A phenylalanine set in a loop, with an arginine and an aspartate close by, marked the binding site on YvoF, a putative acetyltransferase from Actinomycetes. All structures and binding effects described here were computed rather than measured, and may be mistaken.

Target sequence: MVFSVLYFGVVERAGAGFRDLRPQYCSIYEPYFWWHERFWKLSAGAAIELFNGTPFKPLIWRLLGVRIGKRVFDDGCAMPEKTLITIGDDCTLNTGSCLQCHSLEEGTFKSDFIKVGARCTVGTNATIHYGVTVGDGAVIETDSFVMKGEDVPDNRRFGGNPAREITKARAPLPREP

Starting minibinder, 63 residues: GRLLLTAEFKRKDEEPPHVKKIDLDKLSPREIRIRILLYSLSKEIYKEIYPGVEYSFSIEKEN

Structure prediction before any mutation:
């Protein structure tokens, strides 16, 4: 299992030429889309799930090109476009959450960065869409969908589908300097 | 009741702990041994690398 994660990590990076993905807008009939779907789907999904809730999960994400901070608890977040994702320190990524840096709209593949700050919580089954920035200490509620064009400010709580700010803000957990 | 492996992760001053549960009744004996080893290693790694993170796991029968 460890070898298969390392193997697929290397194969996926090699297939992309060891390059970071760049935001793209292209037709689904272009060769780029075919290569994206083929190579980014080579990740070992079941094997990587074994490491949910362990310190190995963020390490695996770093191998796959995710910029991910310290003390992140990842209990099963999906990250299809790894090199487009940045996650700060002390984040919690709950089961079924997804950092979806892409969209398929009317035959067009679209992708953009997702940036999640420090001390954020991404709720169970919550989705953050391409082009979203989540500020430090923000909380994304369970079953929420944060659409492109939403700026989640620091220390705010968003929920729903589509997600909107929730007036009852829960204070983020303190960080020791 | 079913047999659960429960892992708890808590950053400094964080409440409540983050909890992950695994239904061991759905796993083969080999898979259970792998999970026990993995979470034991995880506990030691957090203890050594990230001071202030509390990580523990237990195996309990759910009522």
């Amino acid at each position: 299992m460890v070898f298969s994660v390392l193997y697929f990590g290397v194969v996926e990076r090699a297939g992309a030429g060891f390059r970071d993905l760049r935001p793209q807008y292209c037709s689904i009939y272009e060769p780029y889309f075919w290569w994206h779907e083929r190579f980014w789907k080579l990740s070992a999904g079941a094997a990587i799930e074994l490491f949910n809730g362990t310190p190995f999960k963020p390490l695996i994400w770093r191998l796959l090109g995710v910029r991910i901070g310290k003390r992140v608890f990842d209990d099963g977040c999906a990250m299809p476009e790894k090199t487009l994702i940045t996650i700060g320190d002390d984040c919690t990524l709950n089961t079924g959450s997804c950092l979806q840096c892409h969209s398929l709209e009317e035959g067009t593949f679209k992708s953009d960065f997702i940036k999640v700050g420090a001390r954020c919580t991404v709720g169970t089954n919550a989705t953050i869409h391409y082009g979203v920035t989540v500020g430090d200490g923000a909380v994304i509620e369970t079953d929420s969908f944060v659409m492109k064009g939403e700026d989640v400010p620091d220390n705010r709580r968003f929920g729903g589908n589509p997600a909107r700010e929730i007036t009852k803000a829960r204070a983020p957990l303190p960080r020791e300097p | 009741g079913r047999l659960l492996l429960t892992a708890e992760f808590k950053r400094k001053d964080e409440e409540p702990p983050h909890v992950k549960k695994i239904d061991l009744d759905k796993l083969s004996p080999r898979e259970i041994r792998i999970r026990i080893l993995l979470y034991s290693l995880s506990k030691e790694i957090y203890k050594e690398i990230y001071p202030g993170v509390e990580y523990s796991f237990s195996i309990e029968k759910e009522n």

The binder's helix laid Ile34, Leu38, Leu41, Ser42 and Ile45 across a nonpolar patch formed by target Leu50, Phe51, Pro55 and Phe56. From the binder's strands, Phe9 and His18 met the loop phenylalanine, target Phe73, while Lys20 paired with target Asp75. Binder Arg11 reached from a loop to target Asp90, Thr92 and the backbone of Arg71 and Cys91. This design was the first reference, the best design so far, on which each trial was built and against which it was judged.

In trial 1, p.Glu14Asp + p.Tyr46Thr + p.Tyr55Met made a binder predicted to stick about as tightly as before, and the reference was kept. Binder Asp14 made no lasting contact, and helical Thr46 still touched target Pro55. On the third strand, Met55 traded a hydrogen bond to the target's Gly53 backbone for packing against that same proline. Neither tyrosine seemed indispensable.

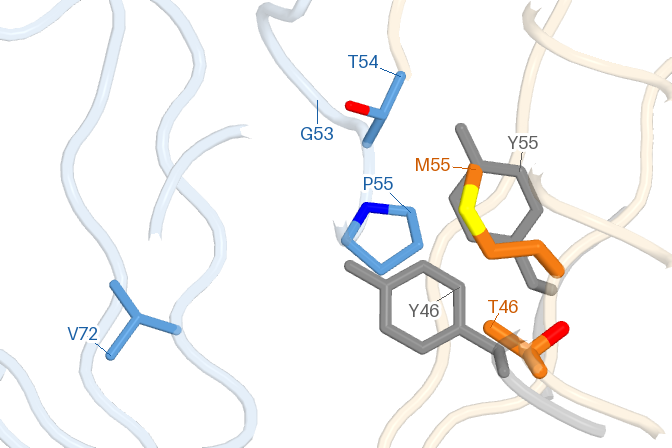
Mutations p.Tyr55Met and p.Tyr46Thr near target Gly53 and Pro55, with old side chains gray, new ones orange and target residues blue. Throughout, dashed lines are the polar contacts of just the one model drawn; the description keeps to bonds found in a majority of the models.

Against the reference, the p.Glu14Arg + p.His18Ser + p.Tyr46Phe variant of trial 2 lost on predicted affinity. In the binder's loop, Arg14 gained hydrogen bonds to target Asp90, Thr92, Cys120 and Thr121, while Phe46 stayed on target Pro55. The small Ser18 kept its hydrogen bond to target Thr92 but no longer packed against it. The contacts, mostly gains, did not readily explain the loss.

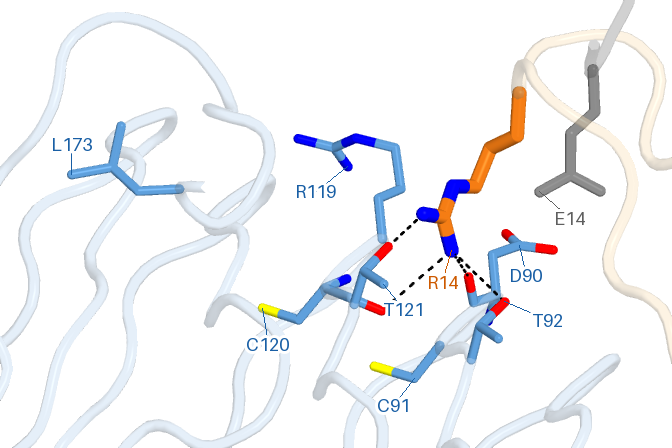
Mutation p.Glu14Arg near target Asp90, Thr92, Arg119, Cys120 and Thr121.

In trial 3, p.Glu14Ile + p.Arg35Ile + p.Ser42Leu made predicted binding much weaker. The variant could not be placed reliably, so its contacts were unknown. Binder Arg35 had rested on target Leu50, and Ser42 on target Pro55. Leucine may have been too bulky for the serine's place, although its effect was not isolated.

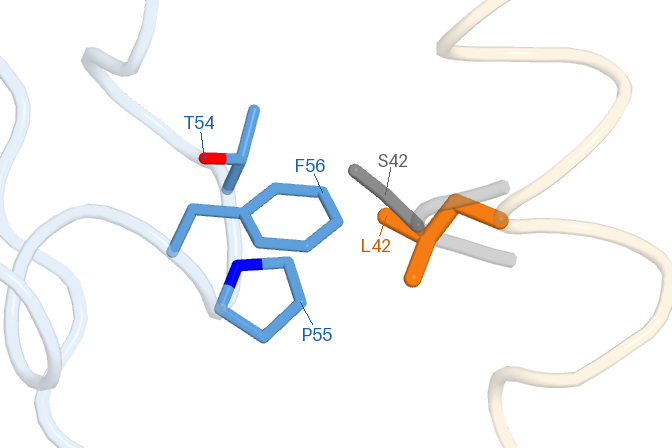
Mutation p.Ser42Leu, overlaid on the reference pose beside target Thr54, Pro55 and Phe56.

In trial 4, p.Glu14Tyr + p.Tyr50Arg left the binder's modeled hold far looser. Binder Tyr50, in a loop, had lain against target Lys70 and Arg71. In a shifted pose, Arg50 bonded to the backbone of target Arg71 and Cys91, and binder Arg11 lost those very bonds. The new arginine apparently displaced the old one, and a new hydrogen bond from Tyr14 to target Asn94 did not compensate.

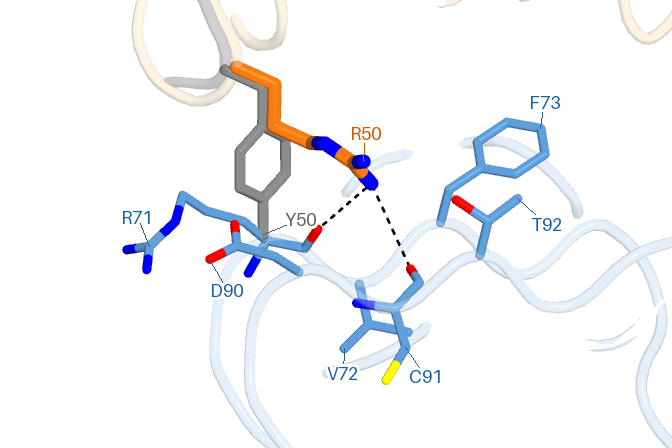
Mutation p.Tyr50Arg near target Arg71 and Cys91, with the old binder overlaid on the new pose.

Trial 5 modeled p.Phe9Tyr + p.Leu38Phe + p.Tyr46Gln, which appeared to impair binding. Binder Tyr9 gained a bond to the target's Arg71 backbone, and Gln46 stayed on target Pro55. Phe38, however, left target Thr54 and Phe56 and reached Val2. The pose shifted, and binder Tyr39 lost its bond to the target's Asn52 backbone, perhaps because the larger side chains changed how the helix sat.

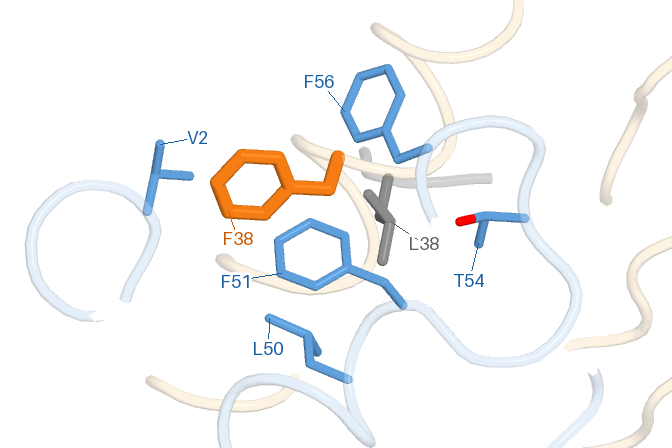
Mutation p.Leu38Phe among target Val2, Leu50, Phe51, Thr54 and Phe56.

In trial 6, the p.His18Asn + p.Leu27Met variant's predicted affinity was higher, and it became the reference. On the second strand, Asn18 preserved histidine's packing on target Phe73 and Thr92 and its hydrogen bond to the latter. Binder Met27 lay in a loop without lasting target contact, while Phe9 newly touched target Arg71. A compact amide may have fitted this partly polar spot better, but the contacts changed too little to settle the cause.

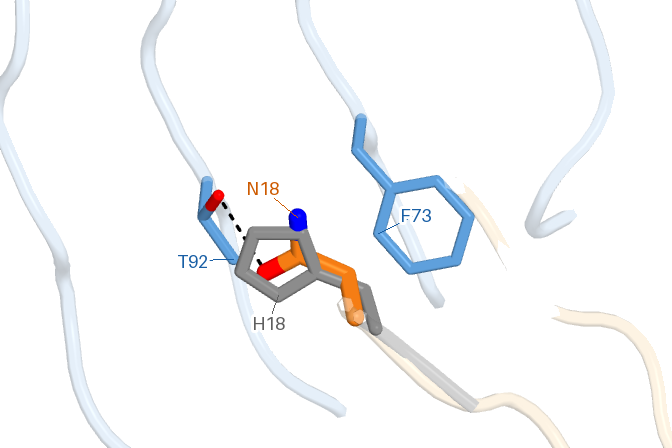
Mutation p.His18Asn beside target Phe73 and Thr92.

In trial 7, p.Arg11Leu + p.Lys20Arg + p.Tyr50Met made the binder stick far less tightly in the prediction. Binder Arg20 kept the salt bridge to target Asp75, and Met50 still touched target Arg71. Leu11, with neither a charge nor side-chain hydrogen bond donors, lost the arginine's whole network, and the binder shifted. That loss was the likeliest cause.

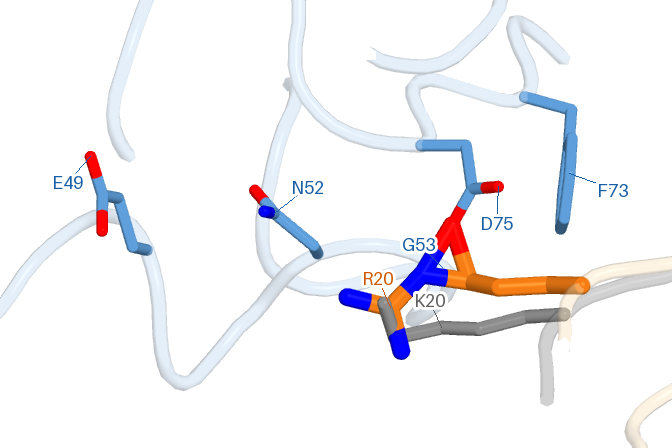
Mutation p.Lys20Arg near target Asn52 and Asp75.

Against the reference, the p.Leu4Phe + p.Phe9Met + p.Val53Ile variant of trial 8 won on predicted affinity, and all three mutations were carried forward. On the first strand, Phe4 made no stable contact, while Met9 covered target Arg71 and Phe73 as phenylalanine had. The binder's loop residue Ile53 stayed on target Arg71. Flexible methionine and the slightly larger isoleucine may have fitted the same partners more closely, although neither could be credited alone.

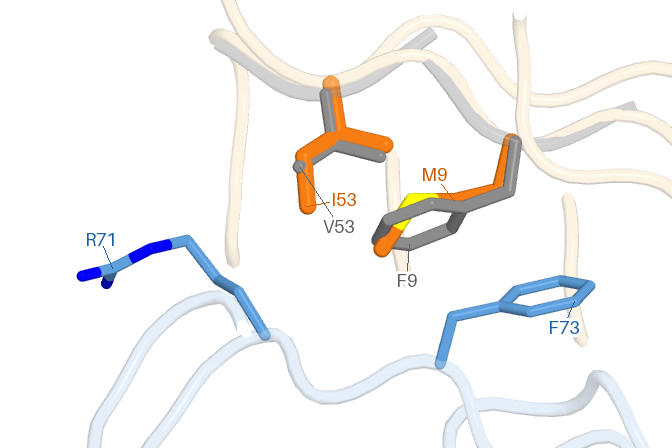
Mutations p.Phe9Met and p.Val53Ile beside target Arg71 and Phe73.

In trial 9, p.Leu38Ile + p.Tyr39Phe + p.Ile45Val made little difference to computed binding and was not retained. Along the helix, Ile38 kept target Leu50 and Phe51 but released Thr54 and Phe56, while Val45 still covered target Pro55 and Phe56. Phe39, lacking a hydroxyl, lost the bond to the target's Asn52 backbone. The patch seemed to tolerate conservative nonpolar exchanges.

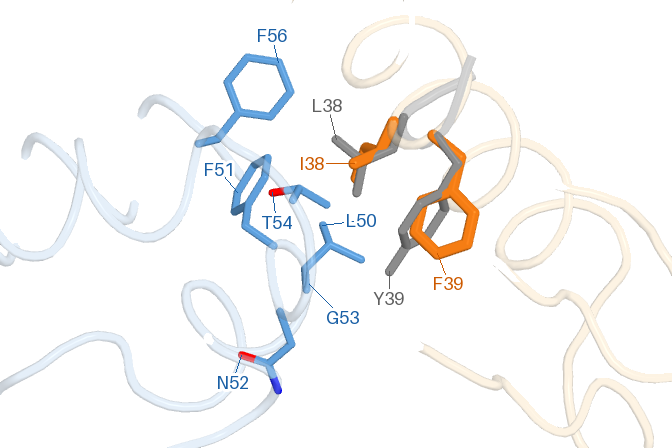
Mutations p.Leu38Ile and p.Tyr39Phe near target Leu50, Phe51, Asn52 and Thr54.

In trial 10, p.Arg11Pro + p.Val19Tyr + p.Lys20His left the predicted hold much looser. Binder Tyr19 only grazed the target, as valine had, and His20 replaced the salt bridge to target Asp75 with a hydrogen bond. Pro11 made none of the arginine's contacts, which again pointed to the importance of that polar network.

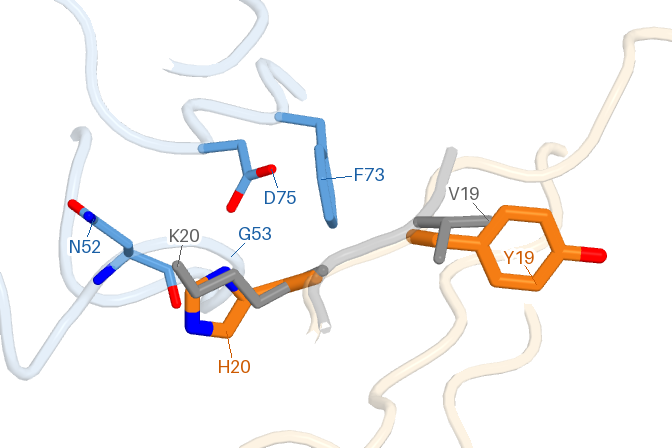
Mutations p.Lys20His and p.Val19Tyr near target Asn52, Phe73 and Asp75.

Trial 11 modeled p.Arg35Glu + p.Leu38Ala + p.Tyr50Phe, which appeared to impair binding severely. No dependable complex emerged. Binder Leu38 had spanned target Leu50, Phe51, Thr54 and Phe56, and alanine was probably too short to cover them, though the charge reversal at binder position 35 or the lost hydroxyl at 50 could also have mattered.

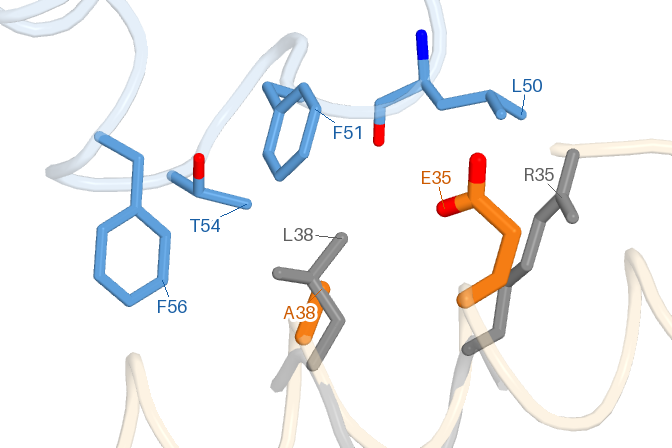
Mutations p.Leu38Ala and p.Arg35Glu with target Leu50, Phe51, Thr54 and Phe56.

In trial 12, the p.Asn18Phe + p.Leu38Ala + p.Ser42Ala variant's computed affinity was far lower than the reference's. Binder Ala38 merely brushed target Phe56, and Ala42 kept target Pro55 but lost Thr54. Phe18 packed on target Phe73, Asp75 and Thr92, but its ring could not hydrogen-bond to the threonine. Both the thinner helix packing and the missing bond plausibly contributed.

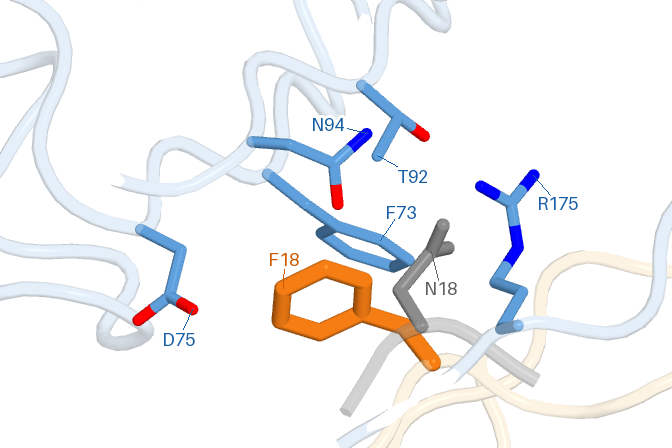
Mutation p.Asn18Phe beside target Phe73, Asp75 and Thr92.

In trial 13, p.Glu31Gln + p.Tyr39Phe gave a binder expected to stick much as before, so the reference stood. Neither side chain at helix position 31 engaged the target steadily. Phe39 stayed on target Thr54 without bonding to Asn52, a second indication that this hydroxyl contributed little.

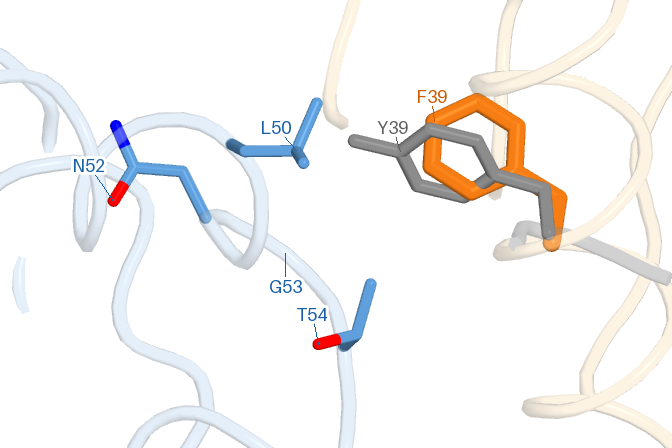
Mutation p.Tyr39Phe near target Asn52 and Thr54.

Against the reference, the p.Met9Val + p.Lys20Gly + p.Tyr50Gln variant of trial 14 lost heavily on predicted affinity. Its placement was uncertain, leaving only the old contacts as clues. Glycine removed the side chain that had met target Asn52 and Asp75 and may have loosened the binder's strand, while valine may have fallen short of target Arg71 and Phe73.

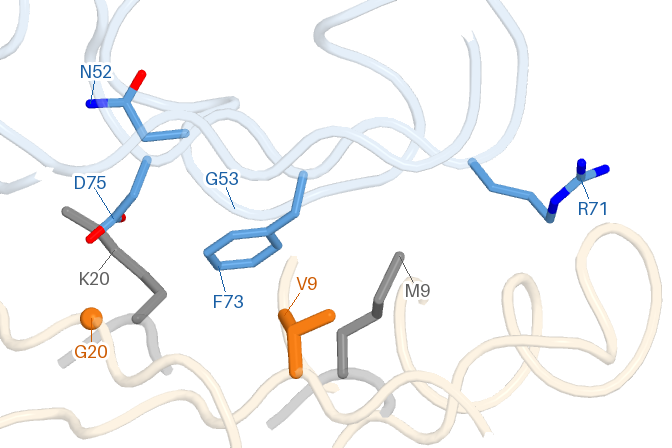
Mutations p.Lys20Gly and p.Met9Val with target Asn52, Arg71, Phe73 and Asp75.

In trial 15, p.Lys12Glu + p.Lys20Ser + p.Arg35Lys made predicted binding stronger, and the variant became the reference. Binder Ser20 exchanged the salt bridge to target Asp75 for a hydrogen bond and packed on target Phe73. Where Arg35 had only skimmed target Leu50, Lys35 packed against it and bonded to the backbone of target Leu50 and Asn52, as binder Tyr39 gave up its own bond to Asn52. Glu12, in a loop, made no lasting contact. The gain plausibly came from lysine's amino group finding backbone carbonyls, from serine's fit, or from both.

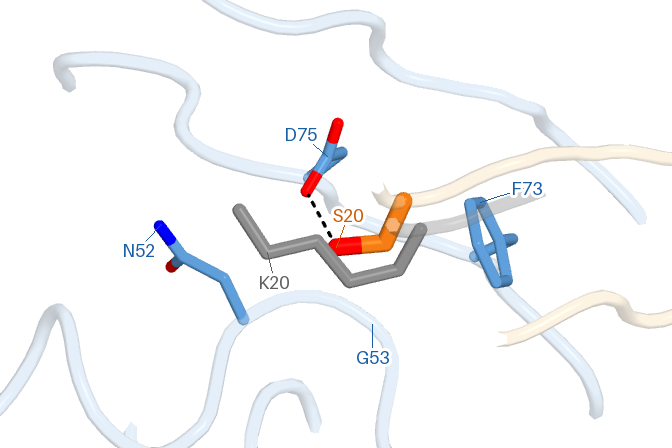
Mutation p.Lys20Ser near target Asn52, Phe73 and Asp75.

In trial 16, p.Ile34Leu + p.Ile45Val + p.Tyr50Glu left the modeled hold about as it was, and was not adopted. Binder Leu34 and Val45 kept the same nonpolar partners. Glu50 formed a salt bridge with target Arg71 without evident benefit, perhaps because pairing the charges barely repaid the cost of removing their water.

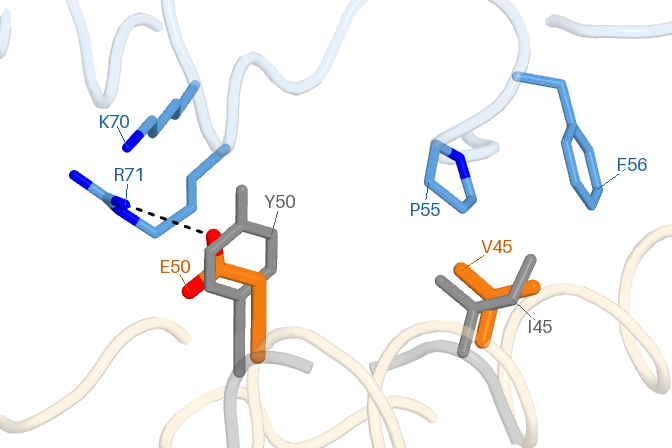
Mutations p.Ile45Val and p.Tyr50Glu near target Pro55, Phe56, Lys70 and Arg71.

Trial 17 modeled p.Ser20Gln + p.Glu31Phe + p.Lys35His, which appeared to impair binding. Binder Gln20 bonded to target Asn52 and Asp75, and Phe31 reached target Met1. His35 still touched target Leu50 but lacked lysine's backbone bonds. Binder Arg11 also lost its salt bridge to target Asp90, and Tyr55 its bond to target Gly53. These losses presumably outweighed the additions.

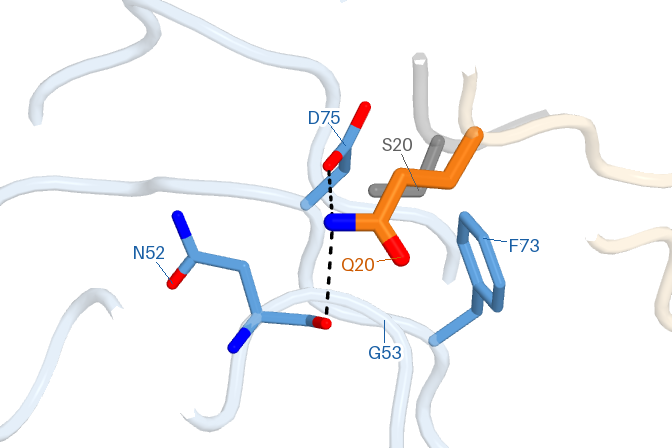
Mutation p.Ser20Gln near target Asn52, Phe73 and Asp75.

In trial 18, the p.Ser42Asn + p.Tyr50Leu + p.Tyr55Thr variant's predicted affinity was much lower, and no trustworthy pose was found. The original binder residues had met target Pro55, Arg71 and Gly53, respectively. Each tyrosine had been replaced before without evident cost, so crowding at position 42 was a reasonable but unproven explanation.

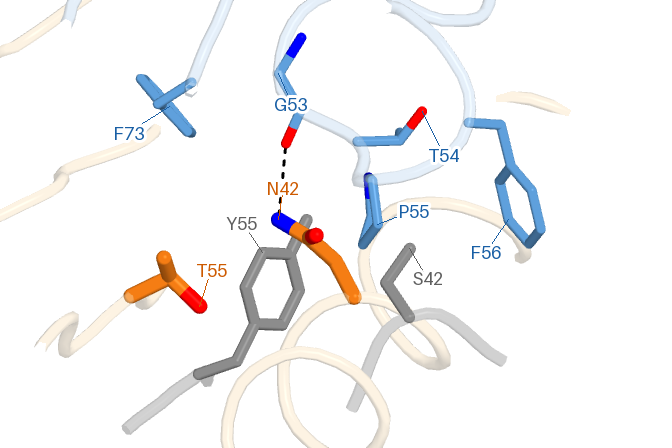
Mutations p.Ser42Asn and p.Tyr55Thr with target Gly53, Thr54, Pro55 and Phe56.

In trial 19, p.Arg11Tyr + p.Val19Met + p.Ser20Asn made a binder predicted to stick far less tightly. Its position on the target could not be established. Binder Val19 had hardly engaged the target, and asparagine could in principle still bond to target Asp75, so suspicion fell on Tyr11, which lacked arginine's charge and multiple donors.

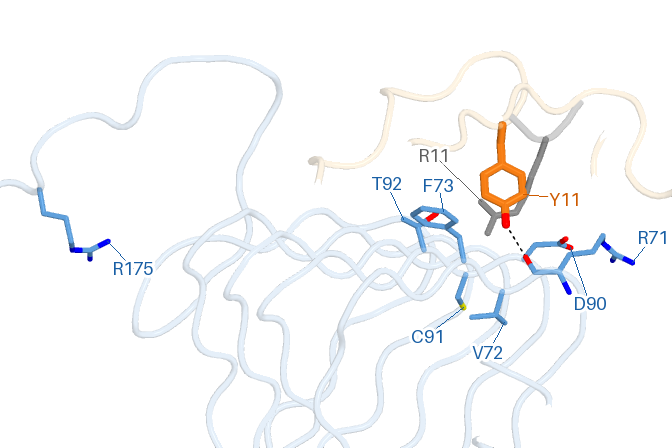
Mutation p.Arg11Tyr with target Arg71, Asp90, Cys91 and Thr92.

The best design overall was that of trial 15, predicted to bind far better than the start and with a confidently modeled interface. It carried p.Leu4Phe + p.Phe9Met + p.Lys12Glu + p.His18Asn + p.Lys20Ser + p.Leu27Met + p.Arg35Lys + p.Val53Ile.

Final sequence: GRLFLTAEMKREDEEPPNVSKIDLDKMSPREIRIKILLYSLSKEIYKEIYPGIEYSFSIEKEN

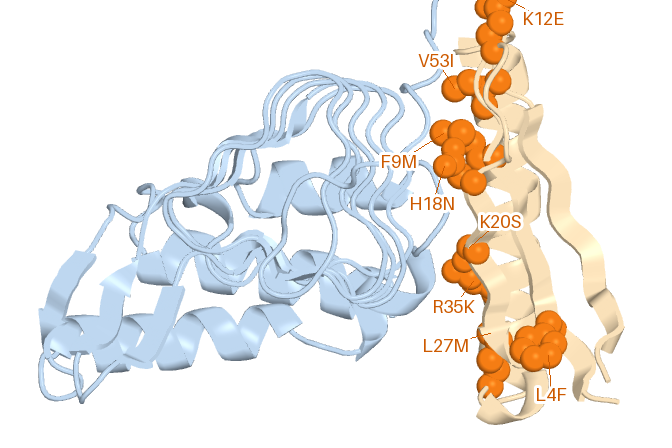
The whole final complex, with the target pale blue, the binder pale orange and side chains that differ from the start as orange spheres.

The predictions favored, above all, an arginine at binder position 11, engaging target Asp90, Thr92 and the backbone of Arg71 and Cys91. Around target Phe73, they favored a nonpolar methionine at binder position 9 and compact polar residues at 18 and 20: asparagine for target Thr92 and serine for target Asp75. On the binder's helix, they favored lysine at 35 for the backbone of target Leu50 and Asn52, a small serine at 42 against target Pro55, and branched aliphatic residues at 34, 38 and 45 over the nonpolar patch. The hydroxyl of binder Tyr39 appeared optional.

The predictions disfavored variants that replaced or displaced binder Arg11, put alanine or phenylalanine at 38, or changed Ser42. Variants replacing binder Tyr50 also fared poorly, except for the one with glutamate facing target Arg71. Because every trial combined mutations, these preferences remained inferences, but together they favored preserving the polar network and the helix packing over simply adding contacts.